The target is an RHS repeat domain-containing protein from Dyella jejuensis.

Target sequence: LNLTTSYAYDADNNLIRVTDANGNVTQYVYDQANEKIFTIDPTGAVTQHGYDADGHLTTTRGYATVLTASQLSALGNDPTIAAVSADLTPGGSDSYQQSVYDADGQVVYAIDGLGLNVTQYTYNAGGQ

Starting minibinder sequence: MTAEELLEEIKEYIEENELDLEEFLSYIRKVIGDYVEDNGLSEDAYRPLFFKAMKIYVEVKEAQ

Predicted complex (target, then binder):
Amino acid sequence: LNLTTSYAYDADNNLIRVTDANGNVTQYVYDQANEKIFTIDPTGAVTQHGYDADGHLTTTRGYATVLTASQLSALGNDPTIAAVSADLTPGGSDSYQQSVYDADGQVVYAIDGLGLNVTQYTYNAGGQ
Amino acid sequence: MTAEELLEEIKEYIEENELDLEEFLSYIRKVIGDYVEDNGLSEDAYRPLFFKAMKIYVEVKEAQ
């Protein structure tokens, strides 16, 4: 048996699909600036990514309600932002993570939930 | 009061007081929580305000 991972790209060379050796498909959807807006895992779980003006990843929302098999099938091999957005079911059980950056572009805080969990990252003279 | 006025008030408070992280978090959890509740808003209003307040804290601390 040849077990291989396969990759597909769009016209802008963004990676839009990964199919692992077991046939599990992960899909990625990009905006016009080639920023990854959605990750769709093999179960239909959607993660939405947000960025600041400098291109830093500042927000991640995990939708608790996964896409149905019918919705996944209808999206096809090159889903659009509009199609994915129309299928989402926002809810109170969605997970949220936010990242705050310093002037050097390093993450200094990670925020979970409604700010009940705030993780501080500190860096020494070596940037740690 | 508006969300922008709240954030300006938070900024002024941070500038006038030397808050450590825990003191700052306690402060914004209360003032943002009260603002959201008093105006009948939801978690969708809370998260952006909390995020913006954290950015203000970082910016003020970097300027000091």

All structures and effects on binding described here are computed estimates, and none has been tested by experiment.

## Candidate 1

What happens when the starting binder takes glutamine in place of Tyr46, valine in place of Arg47 and threonine in place of Glu62? It comes out behind in the prediction. The binder's Tyr46 and Arg47 both lie against the target's Leu114, with Tyr46 also hydrogen-bonding to its backbone. Their shorter replacements lose that residue, and Thr62 lets go of the target's Asp102 and Ala103. A new salt bridge from the binder's Asp44 to the target's Arg61 apparently cannot compensate.

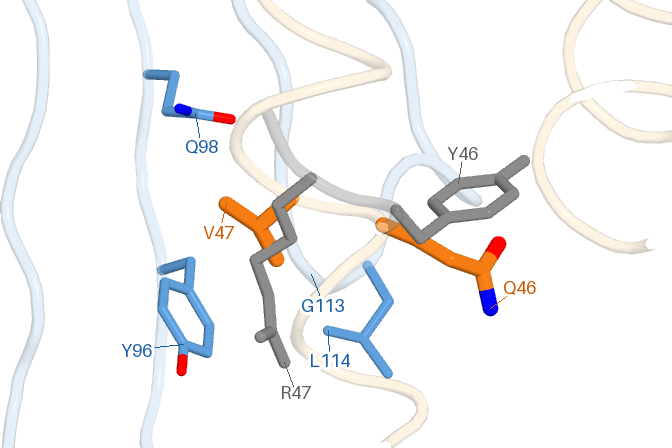
Val47 and Gln46 are shown near the target's Tyr96 and Leu114, with old side chains gray, new ones orange and target residues blue. These views use one predicted model apiece and draw its polar contacts as dashes; some don't hold up in repeat predictions, and the text doesn't count them.

## Candidate 2

How does the binder fare with isoleucine in place of Leu25, tyrosine in place of Arg29 and asparagine in place of Glu62? It comes out far behind in the prediction, with no dependable placement on the target. In the running best, Leu25 touches the target's Val118, and Arg29 hydrogen-bonds to the backbone of the target's Gly115. Tyrosine may be too rigid to reproduce that bond.

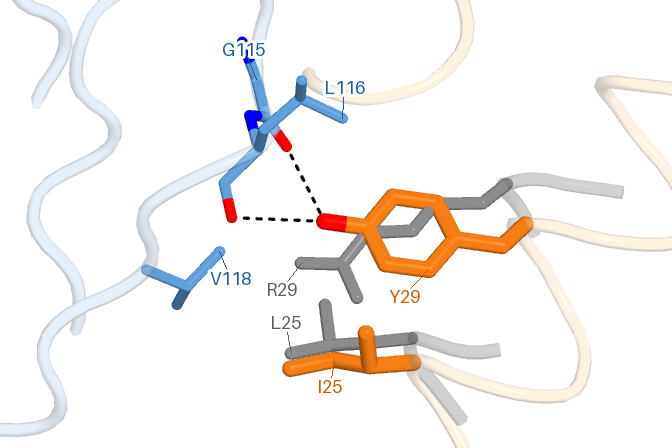
Tyr29 and Ile25 appear with the target's Gly115, Leu116 and Val118.

## Candidate 3

What about glutamate in place of Arg29, methionine in place of Lys55 and glutamine in place of Glu62? The prediction puts this far behind. Gln62 removes a negative charge beside the target's Asp102 and keeps the backbone bond to its Ala103, while Met55, like lysine, only grazes the target's Val100. However, the binder's Glu29 and Tyr46 lose hold of the target's Leu114–Gly115 loop, a plausible cause.

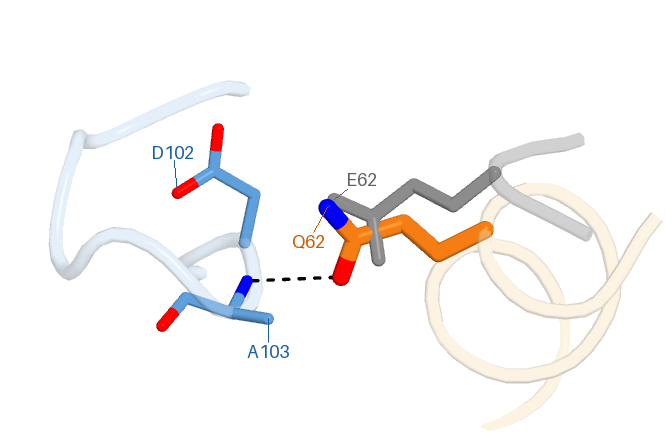
Gln62 is shown with the target's Asp102 and Ala103.

## Candidate 4

Where do tyrosine in place of Leu21, histidine in place of Glu43 and glutamate in place of Arg47 leave the binder? Far behind in the prediction, and without a reliable docking position. Leu21 normally meets the target's Tyr109 and Gln120, Glu43 its Leu114, and Arg47 its Tyr96 and Leu114. Shortening position 47 and reversing its charge may disrupt that patch.

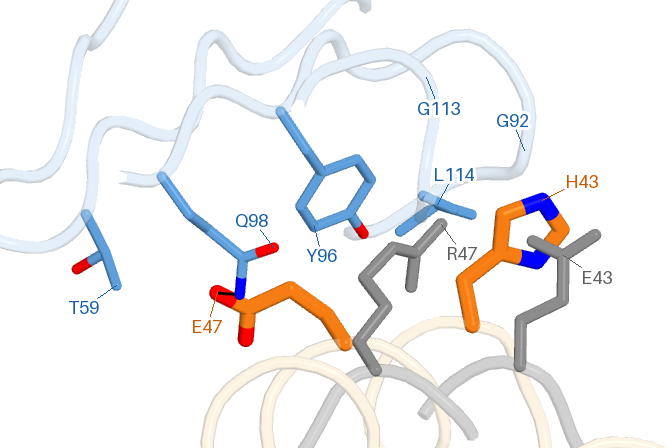
Glu47 and His43 appear with the target's Tyr96, Gln98 and Leu114.

## Candidate 5

What follows from phenylalanine in place of Leu21, glutamate in place of Arg29 and valine in place of Tyr46? This candidate comes out far behind in the prediction, its binding position uncertain. Neither glutamate nor valine has a side chain that can donate a hydrogen bond, so the original bonds to the target's Leu114–Gly115 backbone are probably lost.

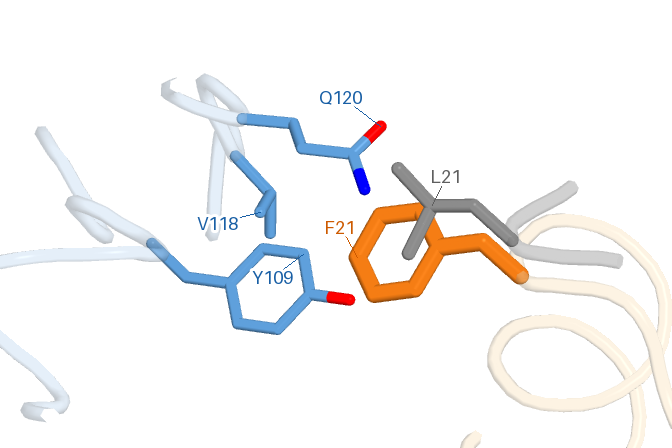
Phe21 is shown with the target's Tyr109, Val118 and Gln120.

## Candidate 6

How do phenylalanine in place of Leu25, aspartate in place of Glu43 and glutamine in place of Arg47 perform? They come out far behind in the prediction, and no convincing complex emerges. The ring may crowd the target's Val118, while the shorter side chains may fall short of its Leu114.

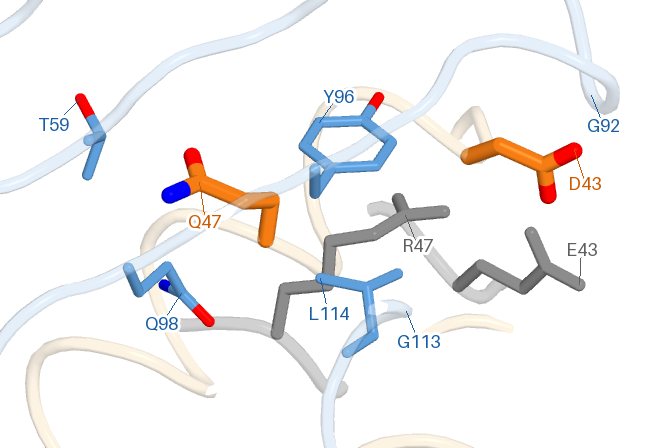
Gln47 and Asp43 appear with the target's Tyr96, Gln98 and Leu114.

## Candidate 7

Suppose the binder has lysine in place of Leu25, phenylalanine in place of Lys55 and alanine in place of Val58: what then? In the prediction it falls far behind, with no settled arrangement. Val58 ordinarily nestles against the target's Asp102, Val108 and Tyr109, and alanine could leave a gap. Lys25 would also bring charge toward the target's nonpolar Val118.

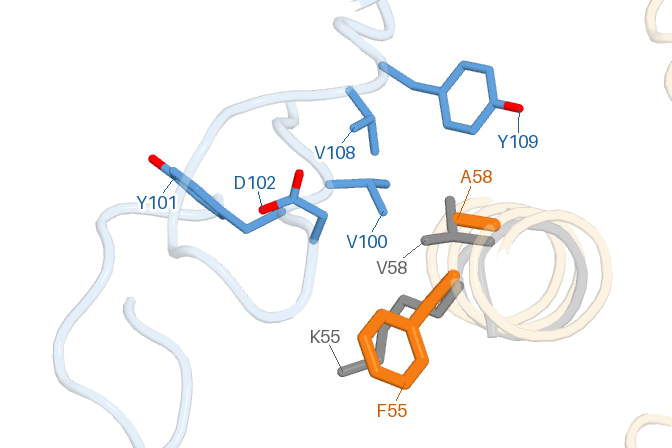
Ala58 and Phe55 are shown with the target's Val100, Asp102, Val108 and Tyr109.

## Candidate 8

What comes of threonine in place of Tyr46, tryptophan in place of Phe50 and valine in place of Glu62? The result is far behind in the prediction and cannot be placed reliably. Phe50 covers the target's Ile111, Gly115 and Val118, where tryptophan may be too large. The other mutations remove side chains that hydrogen-bond to the target's backbone.

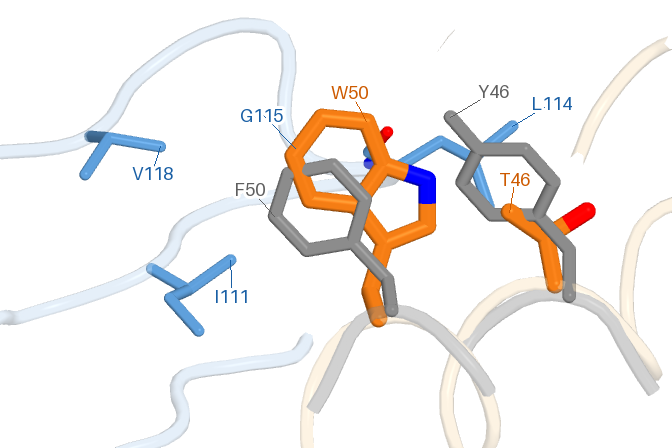
Trp50 and Thr46, overlaid on the earlier design's pose, appear with the target's Ile111, Leu114, Gly115 and Val118.

## Candidate 9

How does the binder respond to tryptophan in place of Arg29, alanine in place of Lys55 and glutamine in place of Glu62? It comes out far behind in the prediction, with its docking unresolved. Glutamine preserves position 62's contacts in candidate 3, so suspicion falls more on the other mutations, particularly the loss of arginine's bond to the target's Gly115.

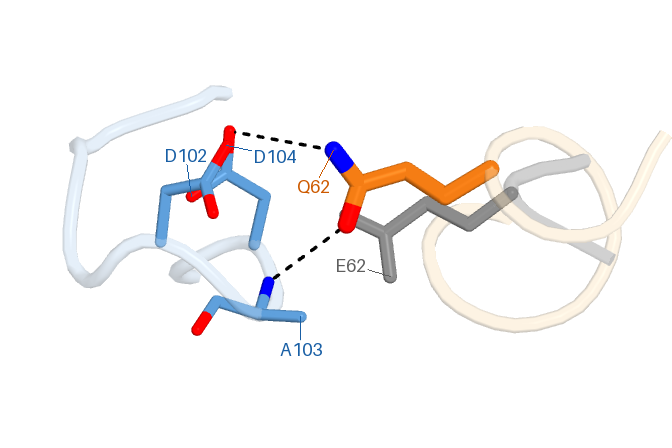
Gln62 is shown with the target's Asp102, Ala103 and Asp104.

## Candidate 10

What about alanine in place of Ile14, leucine in place of Phe51 and phenylalanine in place of Tyr57? This comes out ahead in the prediction and becomes the running best, carrying all three mutations forward. Position 14 stays off the interface, and Phe57, like tyrosine, touches the target's Tyr109. Leu51 keeps the target's Gln98 but gives up its Thr58 and Val100. The binder's Lys55 now settles against that Val100 and hydrogen-bonds to the backbone of the target's Tyr101. The smaller leucine may make room for it, though no mutation is tested alone.

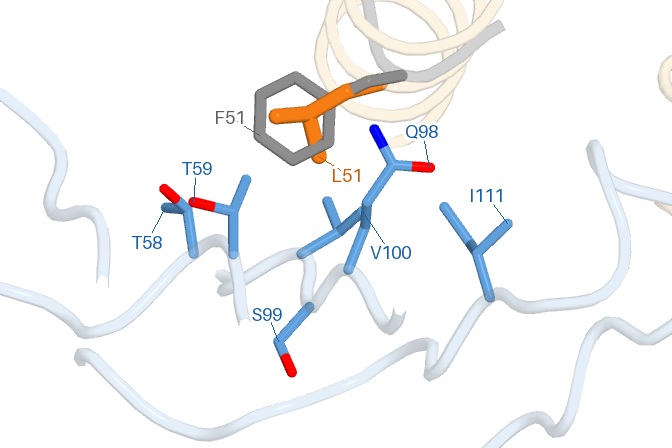
Leu51 appears with the target's Thr58, Gln98 and Val100.

## Candidate 11

Where do methionine in place of Glu43, isoleucine in place of Arg47 and histidine in place of Phe50 lead? The candidate lands far behind in the prediction, lacking a trustworthy binding position. Polar histidine probably suits the target's Ile111 and Val118 less well than phenylalanine does, and branched isoleucine lacks arginine's reach across the target's Tyr96 and Leu114.

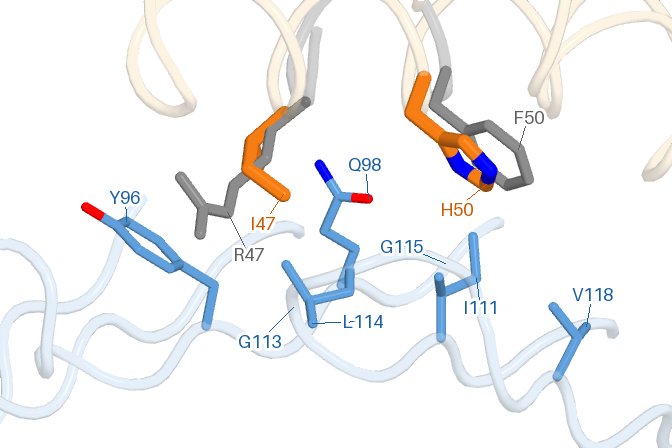
Ile47 and His50 are shown with the target's Tyr96, Ile111, Leu114 and Val118.

## Candidate 12

What follows from aspartate in place of Glu18, histidine in place of Leu21 and serine in place of Pro48? The binder comes out ahead in the prediction, and all three mutations join the running best. His21 keeps leucine's contacts with the target's Tyr109 and Gln120 and adds a hydrogen bond to that glutamine. Asp18 makes no lasting contact, and Ser48, like proline, only brushes the target's Gln98. The new bond is a plausible explanation, but removing a proline could also steady the binder's third helix.

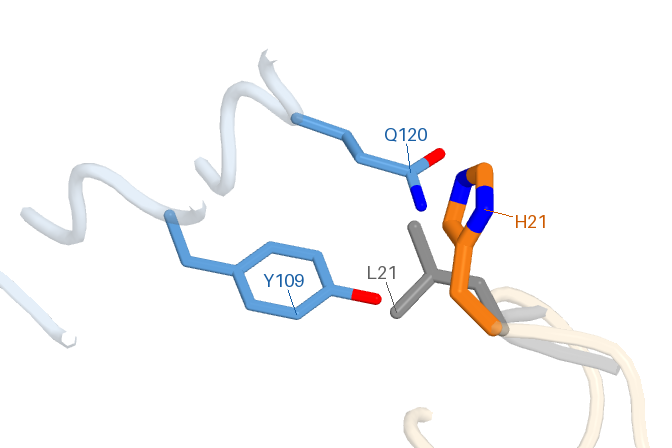
His21 appears with the target's Tyr109 and Gln120.

## Candidate 13

How do isoleucine in place of Glu43, tyrosine in place of Lys55 and histidine in place of Val58 fare? The prediction leaves them far behind. Ile43 still touches the target's Leu114, and Tyr55 keeps lysine's contacts while adding a hydrogen bond to the target's Asp52. But His58 loses the target's Tyr109, and the binder's His21 and Glu62 rest less closely against the target, suggesting that bulkier side chains disturb the fit.

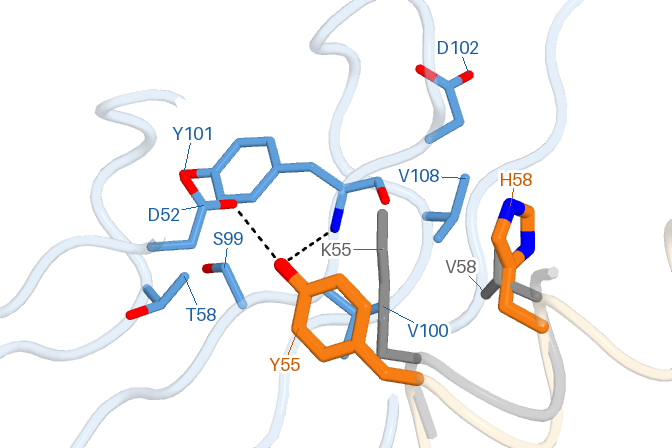
His58 and Tyr55 are shown with the target's Asp52, Val100, Asp102 and Val108.

## Candidate 14

What happens with isoleucine in place of Arg29, histidine in place of Glu43 and glutamate in place of Val58? This comes out far behind in the prediction, with no credible docked structure. Isoleucine's side chain cannot hydrogen-bond to the target's Gly115, and Glu58 would set a negative charge beside the target's Asp102.

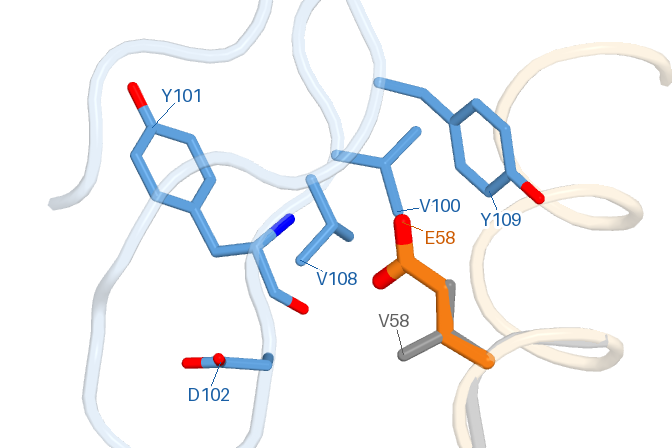
Glu58, overlaid on the earlier design's pose, appears with the target's Asp102, Val108 and Tyr109.

## Candidate 15

What about tyrosine in place of His21, isoleucine in place of Leu25 and lysine in place of Arg47? Although the mutations look conservative, they come out far behind in the prediction, and the binder's placement is unclear. Tyrosine may be too long to reproduce histidine's bond to the target's Gln120, and lysine lacks arginine's flat tip for lying against the target's Tyr96.

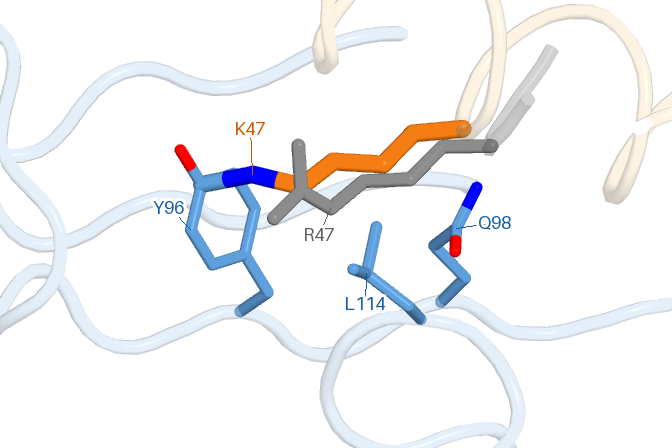
Lys47 is shown with the target's Tyr96, Gln98 and Leu114.

## Candidate 16

Where do tyrosine in place of Leu51, arginine in place of Val58 and lysine in place of Glu62 put the binder? Far behind in the prediction. Arg58 forms a salt bridge with the target's Asp102 but loses its Tyr109, and Lys62 disengages. Tyr51 reaches the target's Val100, while the binder's Lys55 loses its bond to the target's Tyr101, consistent with a ring at 51 getting in lysine's way.

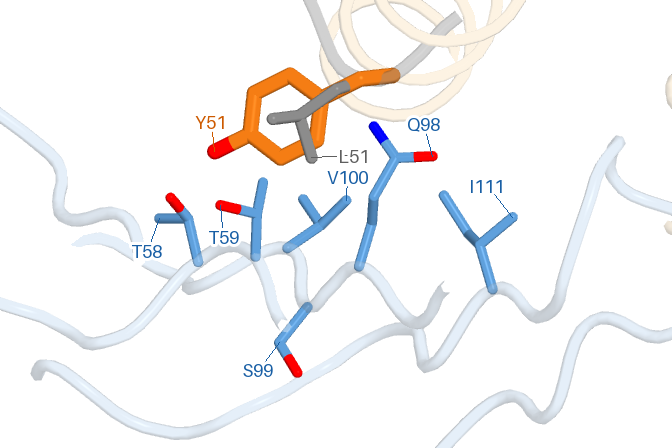
Tyr51 appears with the target's Thr58, Gln98 and Val100.

## Candidate 17

What comes of glutamine in place of Leu25, threonine in place of Ser48 and methionine in place of Leu51? The candidate comes out about level in the prediction, and the running best stays unchanged. Gln25 still touches the target's Val118, Thr48 only skims its Gln98, and Met51 extends from that glutamine to its Thr58 and Thr59. The binder's Arg29 gains the target's Leu116, while Glu62 eases away from the target's Asp102. The added contacts bring no evident net benefit.

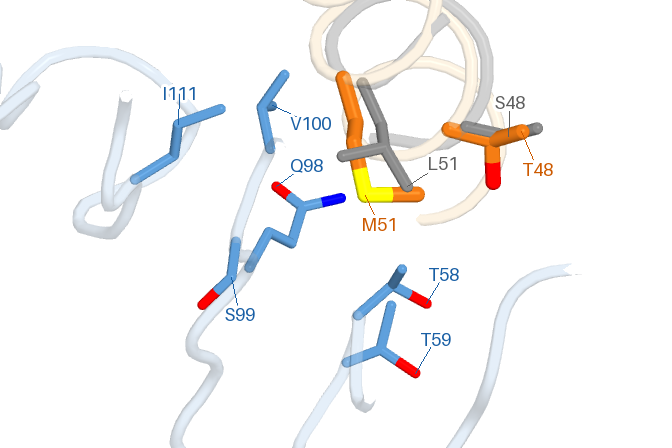
Met51 and Thr48 are shown with the target's Thr58, Thr59 and Gln98.

## What the target wants

The best design overall is candidate 12, which comes out far ahead of the start in the prediction, with a confidently modeled interface. It carries Ala14, Asp18, His21, Ser48, Leu51 and Phe57.

Final sequence: MTAEELLEEIKEYAEENDLDHEEFLSYIRKVIGDYVEDNGLSEDAYRSLFLKAMKIFVEVKEAQ

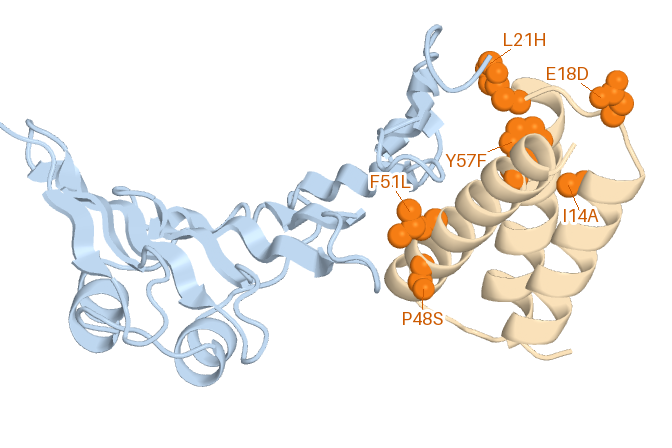
The final complex shows the target in pale blue and the binder in pale orange, with side chains that differ from the start as orange spheres.

The predictions favor a nonpolar center, with the binder's Phe50, Met54 and compact Val58 covering the target's Val108, Tyr109, Ile111 and Val118. Around it, they favor hydrogen bonds from the binder's His21, Arg29, Lys55 and Glu62 to the target's Gln120 and the backbone of its Gly115, Tyr101 and Ala103, respectively. The binder's Glu43, Tyr46 and Arg47 supply long or broad side chains around the target's Leu114. Position 51 suits leucine or methionine, and position 25 accepts leucine or glutamine.

The predictions discourage replacing Arg29, Arg47 or Phe50, shrinking Tyr46, and putting bulk or charge at 58. Every candidate that replaces Glu62 also falls behind, despite that residue's closeness to the target's like-charged Asp102. Because mutations always come in groups, these preferences for individual positions remain inferences.